Designing a minibinder against a CENP-V/GFA domain-containing protein

The target was a CENP-V/GFA domain-containing protein from Paraphaeosphaeria.

Target sequence: MSTKAYTGSCHCGDVKYQIRLTLPPNDTIGFDGTRIYKCNCSTCHKMGMFHCRPNDLANDFIVTSPAKIEDVGEYRCFSEQIGWYFCKRCGVRTFGMGGEWVSEEIDVAKWSGKENGSGELQKVLKTTPVSGGATGYDGKRLHYVSVNGTTLDDIDLIDVHDQGWMYYVENKHKKDGENPQMRFKEPFKGGCY

Starting binder sequence: EYIEDIRMEIDLPDEEEAMKFVKEVNKLVNELKEEYKDVTIRQQFEFKNVKVDGKKRIRMKGLIRVESDDKDVLRKVVKELIKKLEELKQ

This is the structural model for those sequences.
Amino acid sequence: MSTKAYTGSCHCGDVKYQIRLTLPPNDTIGFDGTRIYKCNCSTCHKMGMFHCRPNDLANDFIVTSPAKIEDVGEYRCFSEQIGWYFCKRCGVRTFGMGGEWVSEEIDVAKWSGKENGSGELQKVLKTTPVSGGATGYDGKRLHYVSVNGTTLDDIDLIDVHDQGWMYYVENKHKKDGENPQMRFKEPFKGGCY
Amino acid sequence: EYIEDIRMEIDLPDEEEAMKFVKEVNKLVNELKEEYKDVTIRQQFEFKNVKVDGKKRIRMKGLIRVESDDKDVLRKVVKELIKKLEELKQ
Repeated sequence: MSTKAYTGSCHCGDVKYQIRLTLPPNDTIGFDGTRIYKCNCSTCHKMGMFHCRPNDLANDFIVTSPAKIEDVGEYRCFSEQIGWYFCKRCGVRTFGMGGEWVSEEIDVAKWSGKENGSGELQKVLKTTPVSGGATGYDGKRLHYVSVNGTTLDDIDLIDVHDQGWMYYVENKHKKDGENPQMRFKEPFKGGCY
Repeated sequence: EYIEDIRMEIDLPDEEEAMKFVKEVNKLVNELKEEYKDVTIRQQFEFKNVKVDGKKRIRMKGLIRVESDDKDVLRKVVKELIKKLEELKQ
């Protein structure tokens, strides 16, 4: 198990981020650690996202471009607790976030694992839980981060699937109290594509 | 806060039987939530197609996480859960 920094971006390069992923995931059935999945709810299906969630939402995800989140397209639906972000120029869906954006000046090269860094500080965006009373599915203050796995550099989603790190989620027909979240190790009819 | 994870793995004949089992577990969990207001119970199930002795089966992994600020309540709920889960497996 190791943690590495990965870069990702939209197609035109206007939206860029970095994410640390701890791989292999600890346990695909658990509640903690890296999560790599395809959800079949109408939002996720229409957006075409393969979700990659880092272990530490606050510290393992940064947006390096643009400097202001207002320059990224944002879509909200249903409870409106999650912003689904896309490049305003090329349209690519890059990440989803529920929480609050904050700015920080960091040496990005050092953050990504270069021992000496670049020696230059850059303004990046990071995330924190909501400051209000909204709660996530775990009963804690809402905090959600996922990147679209098709926008990640140097990750092959077929390799992720073949290693059993990806799961396929049935959320289209889920009802609270009757059926808990059902995760499948394989794509299923009506589920993924 | 105190946390206990109950893990299970069961090979079932087909998807219909897997869904029946998940529904029974969910019913049990909901009954405990009604009886014990000071616990949080979360559950997740993962399914995989497998072959066992040449026959197709559904392998179900389950995780039930029980959380409470009261260690004695947590232990009581977990003990009751395990007992009732064993009864369902018959």

All structures and effects on binding described here were computed, and none was measured.

1. The first design made two substitutions in the starting binder, M19E and E46N. M19, in helix 1, had rested against target M182. E46, in strand 2, had touched target I29 and R183, hydrogen-bonded to T28 and formed a salt bridge with K185. The predicted effect was strongly negative, and the starting binder remained the parent sequence. No reliable binding arrangement emerged, so the loss could not be traced to particular contacts or to either substitution alone.

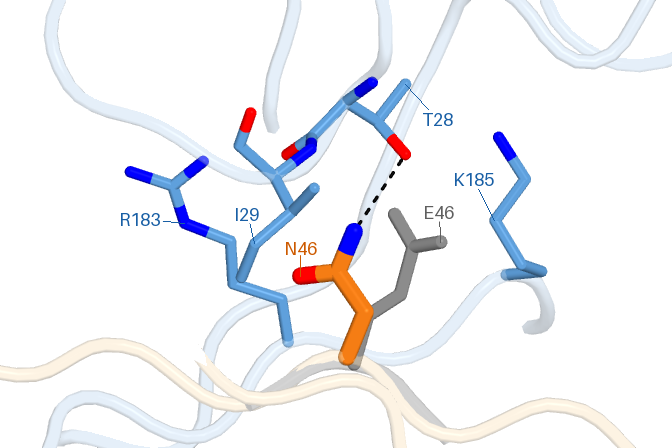
E46N beside target T28, I29, R183 and K185, with the old side chain in gray, the new one in orange and target residues in blue. Throughout, dashed lines are the polar contacts of just the one model drawn; the text counts only contacts that most of the models share.

2. This design combined E15Q in helix 1 with F47I in strand 2. E15 had made no lasting target contact, while F47 had lain against target M182 and F184 and formed backbone hydrogen bonds with R183 and K185. The design ranked higher and became the parent sequence. I47 kept all those contacts, and Q15 touched target F184 and hydrogen-bonded to the backbone of K189. An amide can donate a hydrogen bond where a carboxylate cannot, which may have helped, but neither substitution was tested alone.

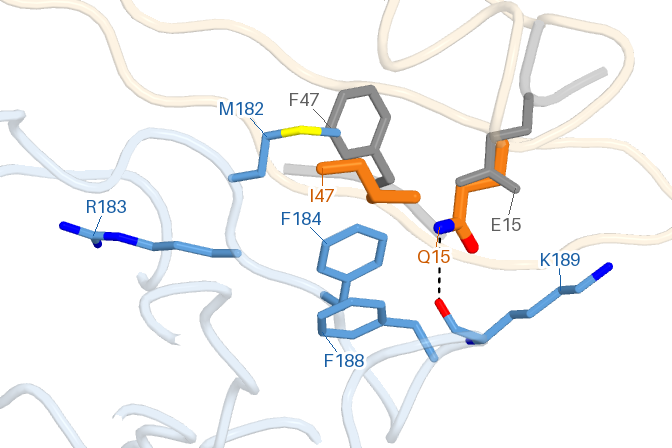
F47I and E15Q with target M182, R183, F184, F188 and K189.

3. N26Q in helix 1 was paired with Q44F in strand 2. N26 had hydrogen-bonded to target Q181. Q44 had contacted target I29, F31, Q181 and R183, with hydrogen bonds to R183 and the backbone of P180 and M182. The pair was predicted to diminish binding and was dropped. Q26 touched target P180, while F44 reached target G30 but lost R183 and the hydrogen bonds. The rigid ring may have fitted poorly, although N26Q could also have been responsible.

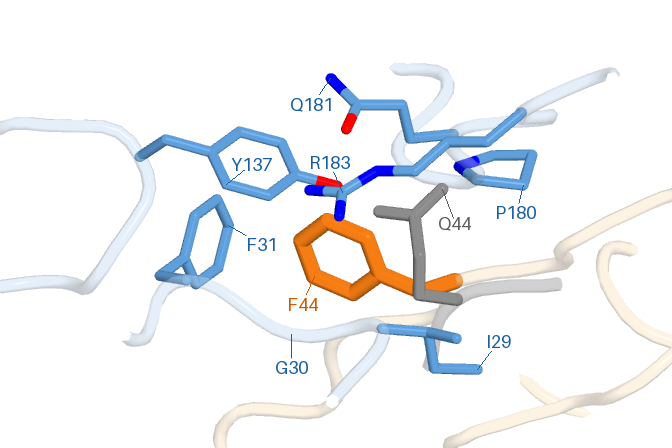
Q44F among target I29, G30, F31, Q181 and R183.

4. Q44L changed only the glutamine that lay between target I29 and F31 and the strand carrying Q181 and R183. The modelled interface improved, and L44 entered the parent sequence. Leucine kept those four neighbours and added target G30. Binder R42 gained target Y137, and binder R7 traded its salt bridge with target D27 for a hydrogen bond to the I29 backbone. Nonpolar packing probably outweighed the loss of the glutamine's hydrogen bonds and of binder E46's polar bonds to target T28 and K185.

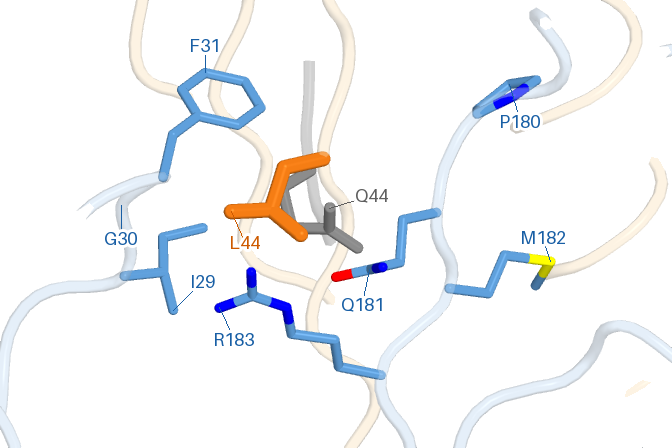
Q44L among target I29, G30, F31, Q181 and R183.

5. R7L replaced the strand 1 arginine that hydrogen-bonded to the backbone of target I29. It was predicted to be harmless but offered no gain, so R7 stayed. L7 only grazed I29, suggesting that the hydrogen bond had contributed little.

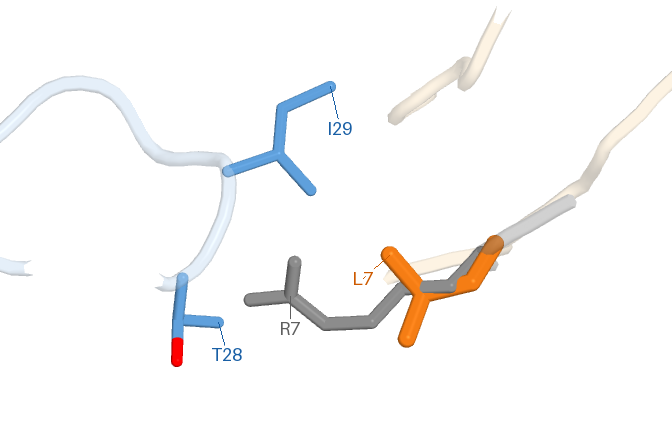
R7L near target T28 and I29.

6. R42N shortened a strand 2 side chain that had lain against target F31, Y137 and D138. The design ranked lower and was set aside. N42 reached only F31, so the length of arginine, and perhaps its positive charge near the acidic D138, seemed useful for spanning these target loops.

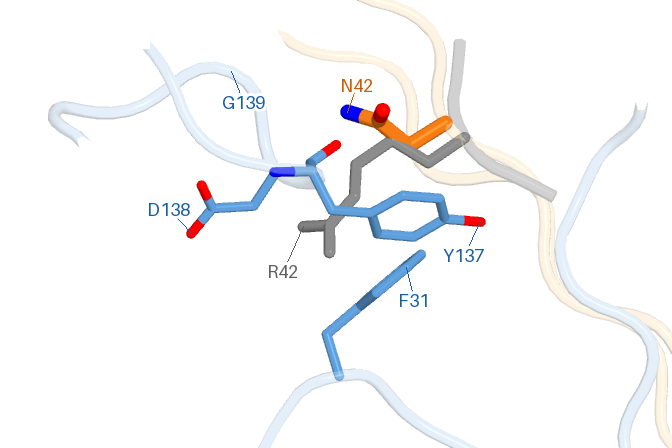
R42N with target F31, Y137 and D138.

7. E46I put a branched hydrocarbon in place of the glutamate touching target I29 and K185. The predicted effect was negative, and E46 was retained. I46 still touched K185 but exchanged target I29 for D27. Although the parent sequence no longer had a salt bridge here, a negative charge near the target lysine may still have been favorable.

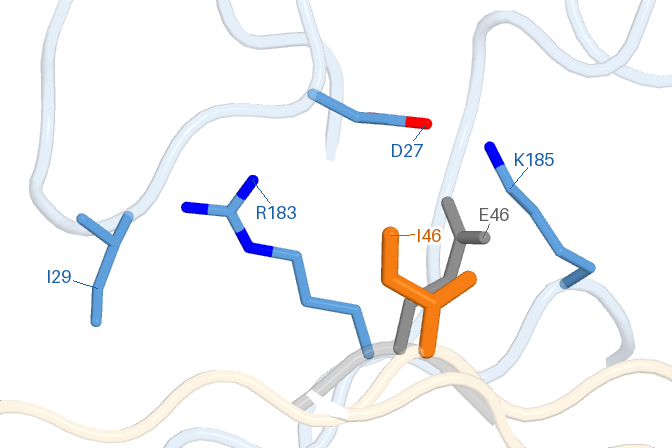
E46I with target D27, I29, R183 and K185.

8. F45Q altered a strand 2 residue that sat against target P180 and made backbone hydrogen bonds with Q181 and R183. The substitution was predicted to be harmful and was not kept. Q45 preserved those contacts and added target M182, while binder Q15 lost target F184. A polar amide was probably a poorer partner for proline than an aromatic ring.

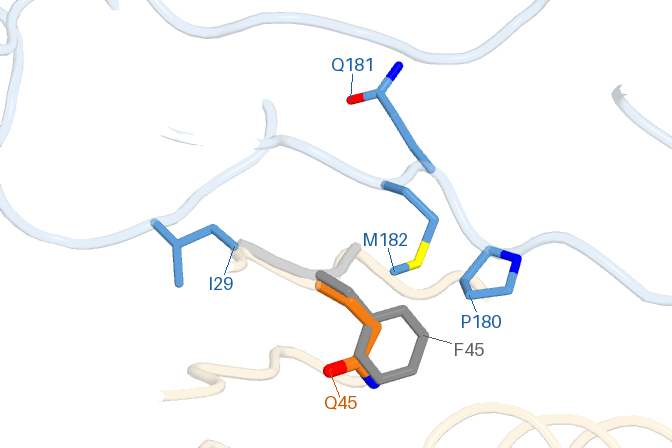
F45Q with target I29, P180, Q181 and M182.

9. R42N returned together with L44E. R42 had touched target F31, Y137 and D138, and L44 had touched target I29, G30, F31, Q181 and R183. The modelled interface deteriorated sharply, and both substitutions were discarded. N42 again kept only F31, while E44 formed salt bridges with target R35 and R183 but lost G30, F31 and Q181. Because R42N alone had cost less, L44E appeared to add harm, perhaps by burying a charge against a nonpolar surface.

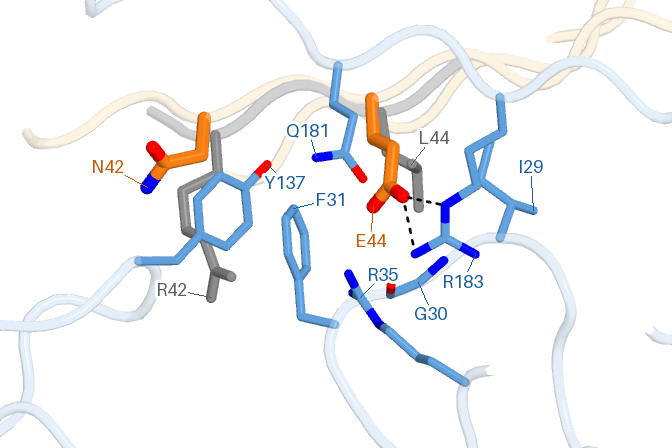
L44E and R42N with target I29, F31, R35, Y137 and R183.

10. K61W introduced a large ring into strand 3, where lysine had only brushed target I29. The design ranked lower, leaving the parent sequence unchanged. W61 found no stable contact with the target, and the contacts did not explain the decline.

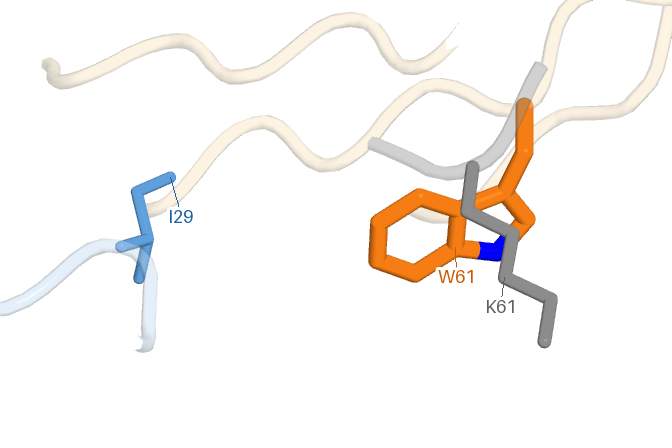
K61W near target I29.

11. L44Y replaced the leucine nestled among target I29, G30, F31, Q181 and R183. It was predicted to diminish binding greatly, so leucine stayed. Y44 held only I29 and F31. Binder R42 also lost target F31 and Y137, and binder R7 lost its hydrogen bond. Taken with the earlier design containing F44, this suggested that an aromatic ring was too bulky here and disturbed its neighbours.

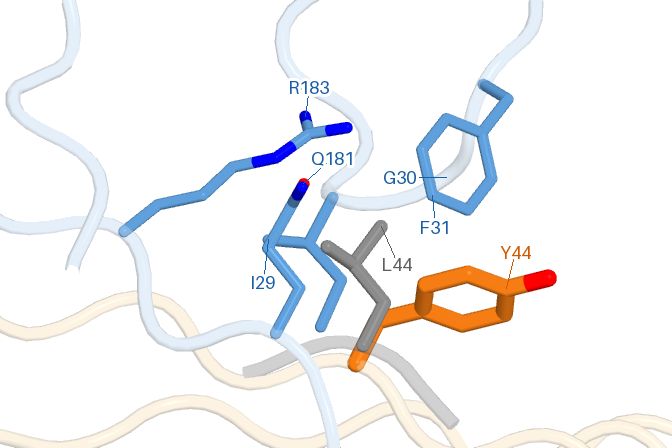
L44Y among target I29, G30, F31, Q181 and R183.

12. E46K reversed the charge of the binder residue beside target I29 and K185. The design ranked far lower and was rejected. K46 left both partners and formed a salt bridge with target D27. Repulsion from K185 was a plausible cause, consistent with charge reversal costing more than the neutral isoleucine had.

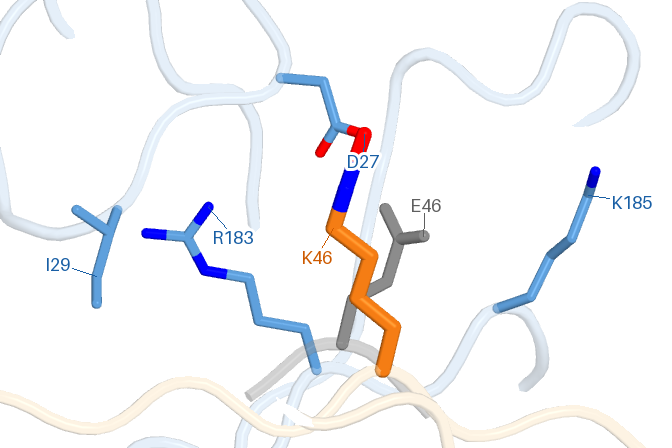
E46K with target D27, I29, R183 and K185.

13. K61L revisited the lysine at the fringe of target I29. The predicted effect was negative, and K61 remained. L61 settled against I29, binder E46 regained its salt bridge with target K185, and binder N26 hydrogen-bonded to the backbone of target E178. These gains did not account for the result. Since tryptophan had also ranked lower, the position may have been too exposed for a hydrophobic residue.

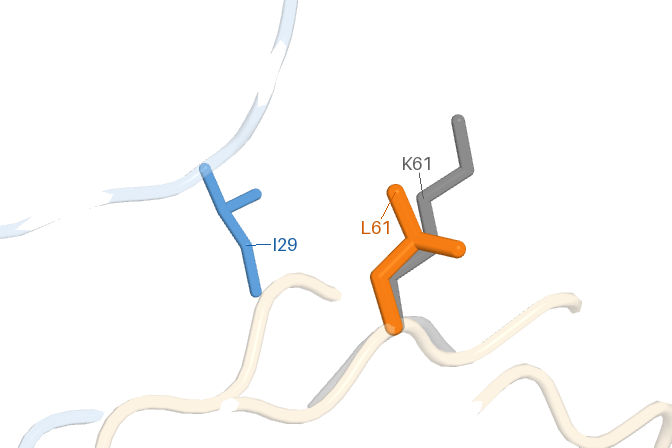
K61L near target I29.

14. M19F placed an aromatic ring in helix 1, where methionine had touched only target M182. It was predicted to boost binding and joined the parent sequence. F19 contacted target E170 and F184 as well as M182. The broad ring probably covered this largely nonpolar patch more fully.

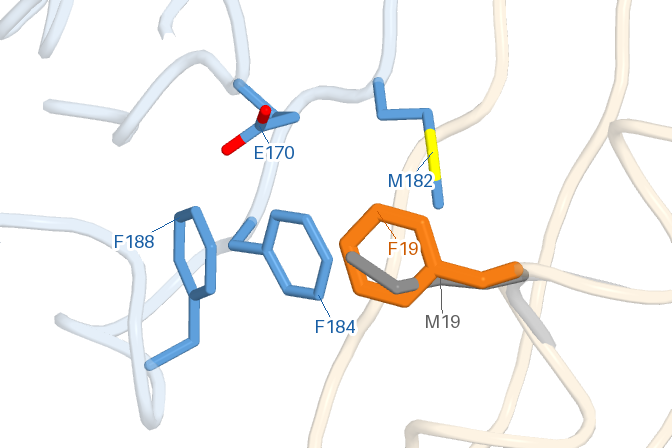
M19F with target E170, M182, F184 and F188.

15. F19V exchanged that ring, with its contacts to target E170, M182 and F184, for a small branched side chain. The modelled interface deteriorated, so F19 was kept. V19 reached only M182. Binder Q15 also lost target F188 and K189, and binder Q43 lost a backbone hydrogen bond to target Q181. Position 19 appeared to need size as well as hydrophobicity.

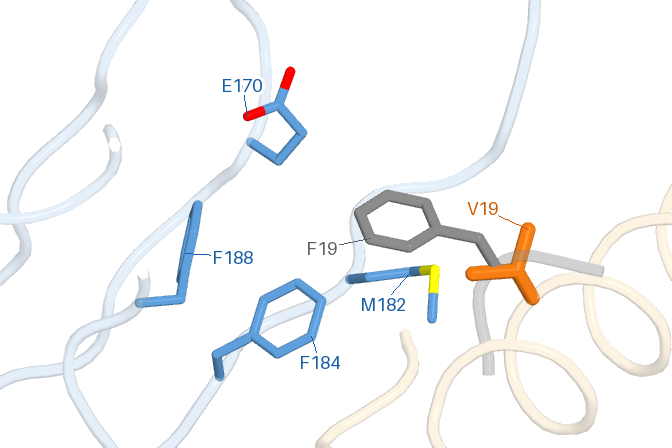
F19V with target E170, M182, F184 and F188.

16. F45Q was tried again, now with F19 present. As before, F45 had leaned on target P180 and paired with the backbone of Q181 and R183. The design ranked lower and was not adopted. Q45 kept the backbone bonds but this time lost P180. Strand pairing survived in both attempts, which pointed to the ring itself, perhaps for covering the proline or supporting the binder's fold.

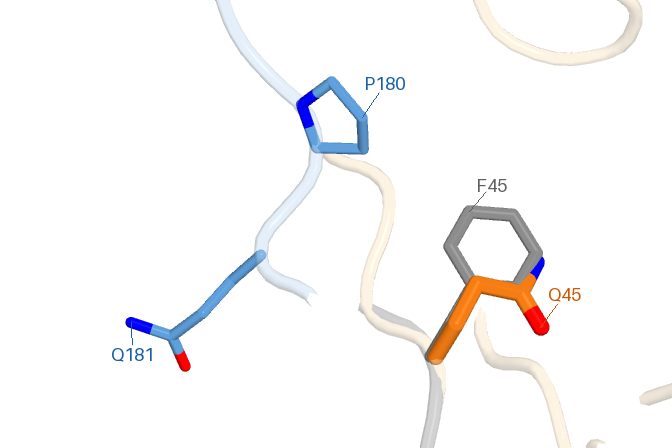
F45Q with target P180 and Q181.

The best design overall was design 14, carrying E15Q, M19F, Q44L and F47I. It ranked far higher than the starting binder, and its interface was predicted with confidence.

Final binder sequence: EYIEDIRMEIDLPDQEEAFKFVKEVNKLVNELKEEYKDVTIRQLFEIKNVKVDGKKRIRMKGLIRVESDDKDVLRKVVKELIKKLEELKQ

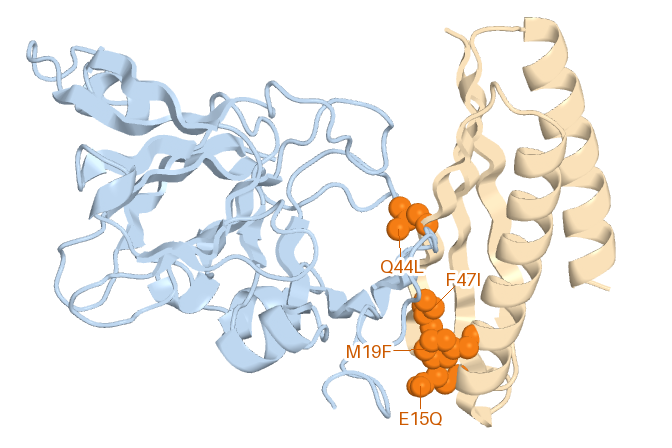
The whole final complex, with the target in pale blue, the binder in pale orange and side chains that differ from the start as orange spheres.

The predictions favored a binder whose strand 2 paired with the backbone of target Q181, R183 and K185 through positions 43, 45 and 47. Along that strand they preferred a long arginine at 42 to reach target F31, Y137 and D138, a medium-sized aliphatic leucine at 44 against target I29 to F31, phenylalanine at 45 beside target P180, and an acidic residue at 46 near target K185. In helix 1 they favored an aromatic ring at 19 over target M182 and F184. Binder Q15 and I47 were supported only as a pair, and position 7 tolerated leucine.

The predictions argued against an aromatic or acidic residue at binder position 44, asparagine at 42, glutamine at 45, a small side chain at 19, hydrophobic residues at 61, and a nonpolar or especially a positive residue at 46. Overall, they favored close nonpolar packing around the paired strand, and new salt bridges did not compensate when existing packing was lost.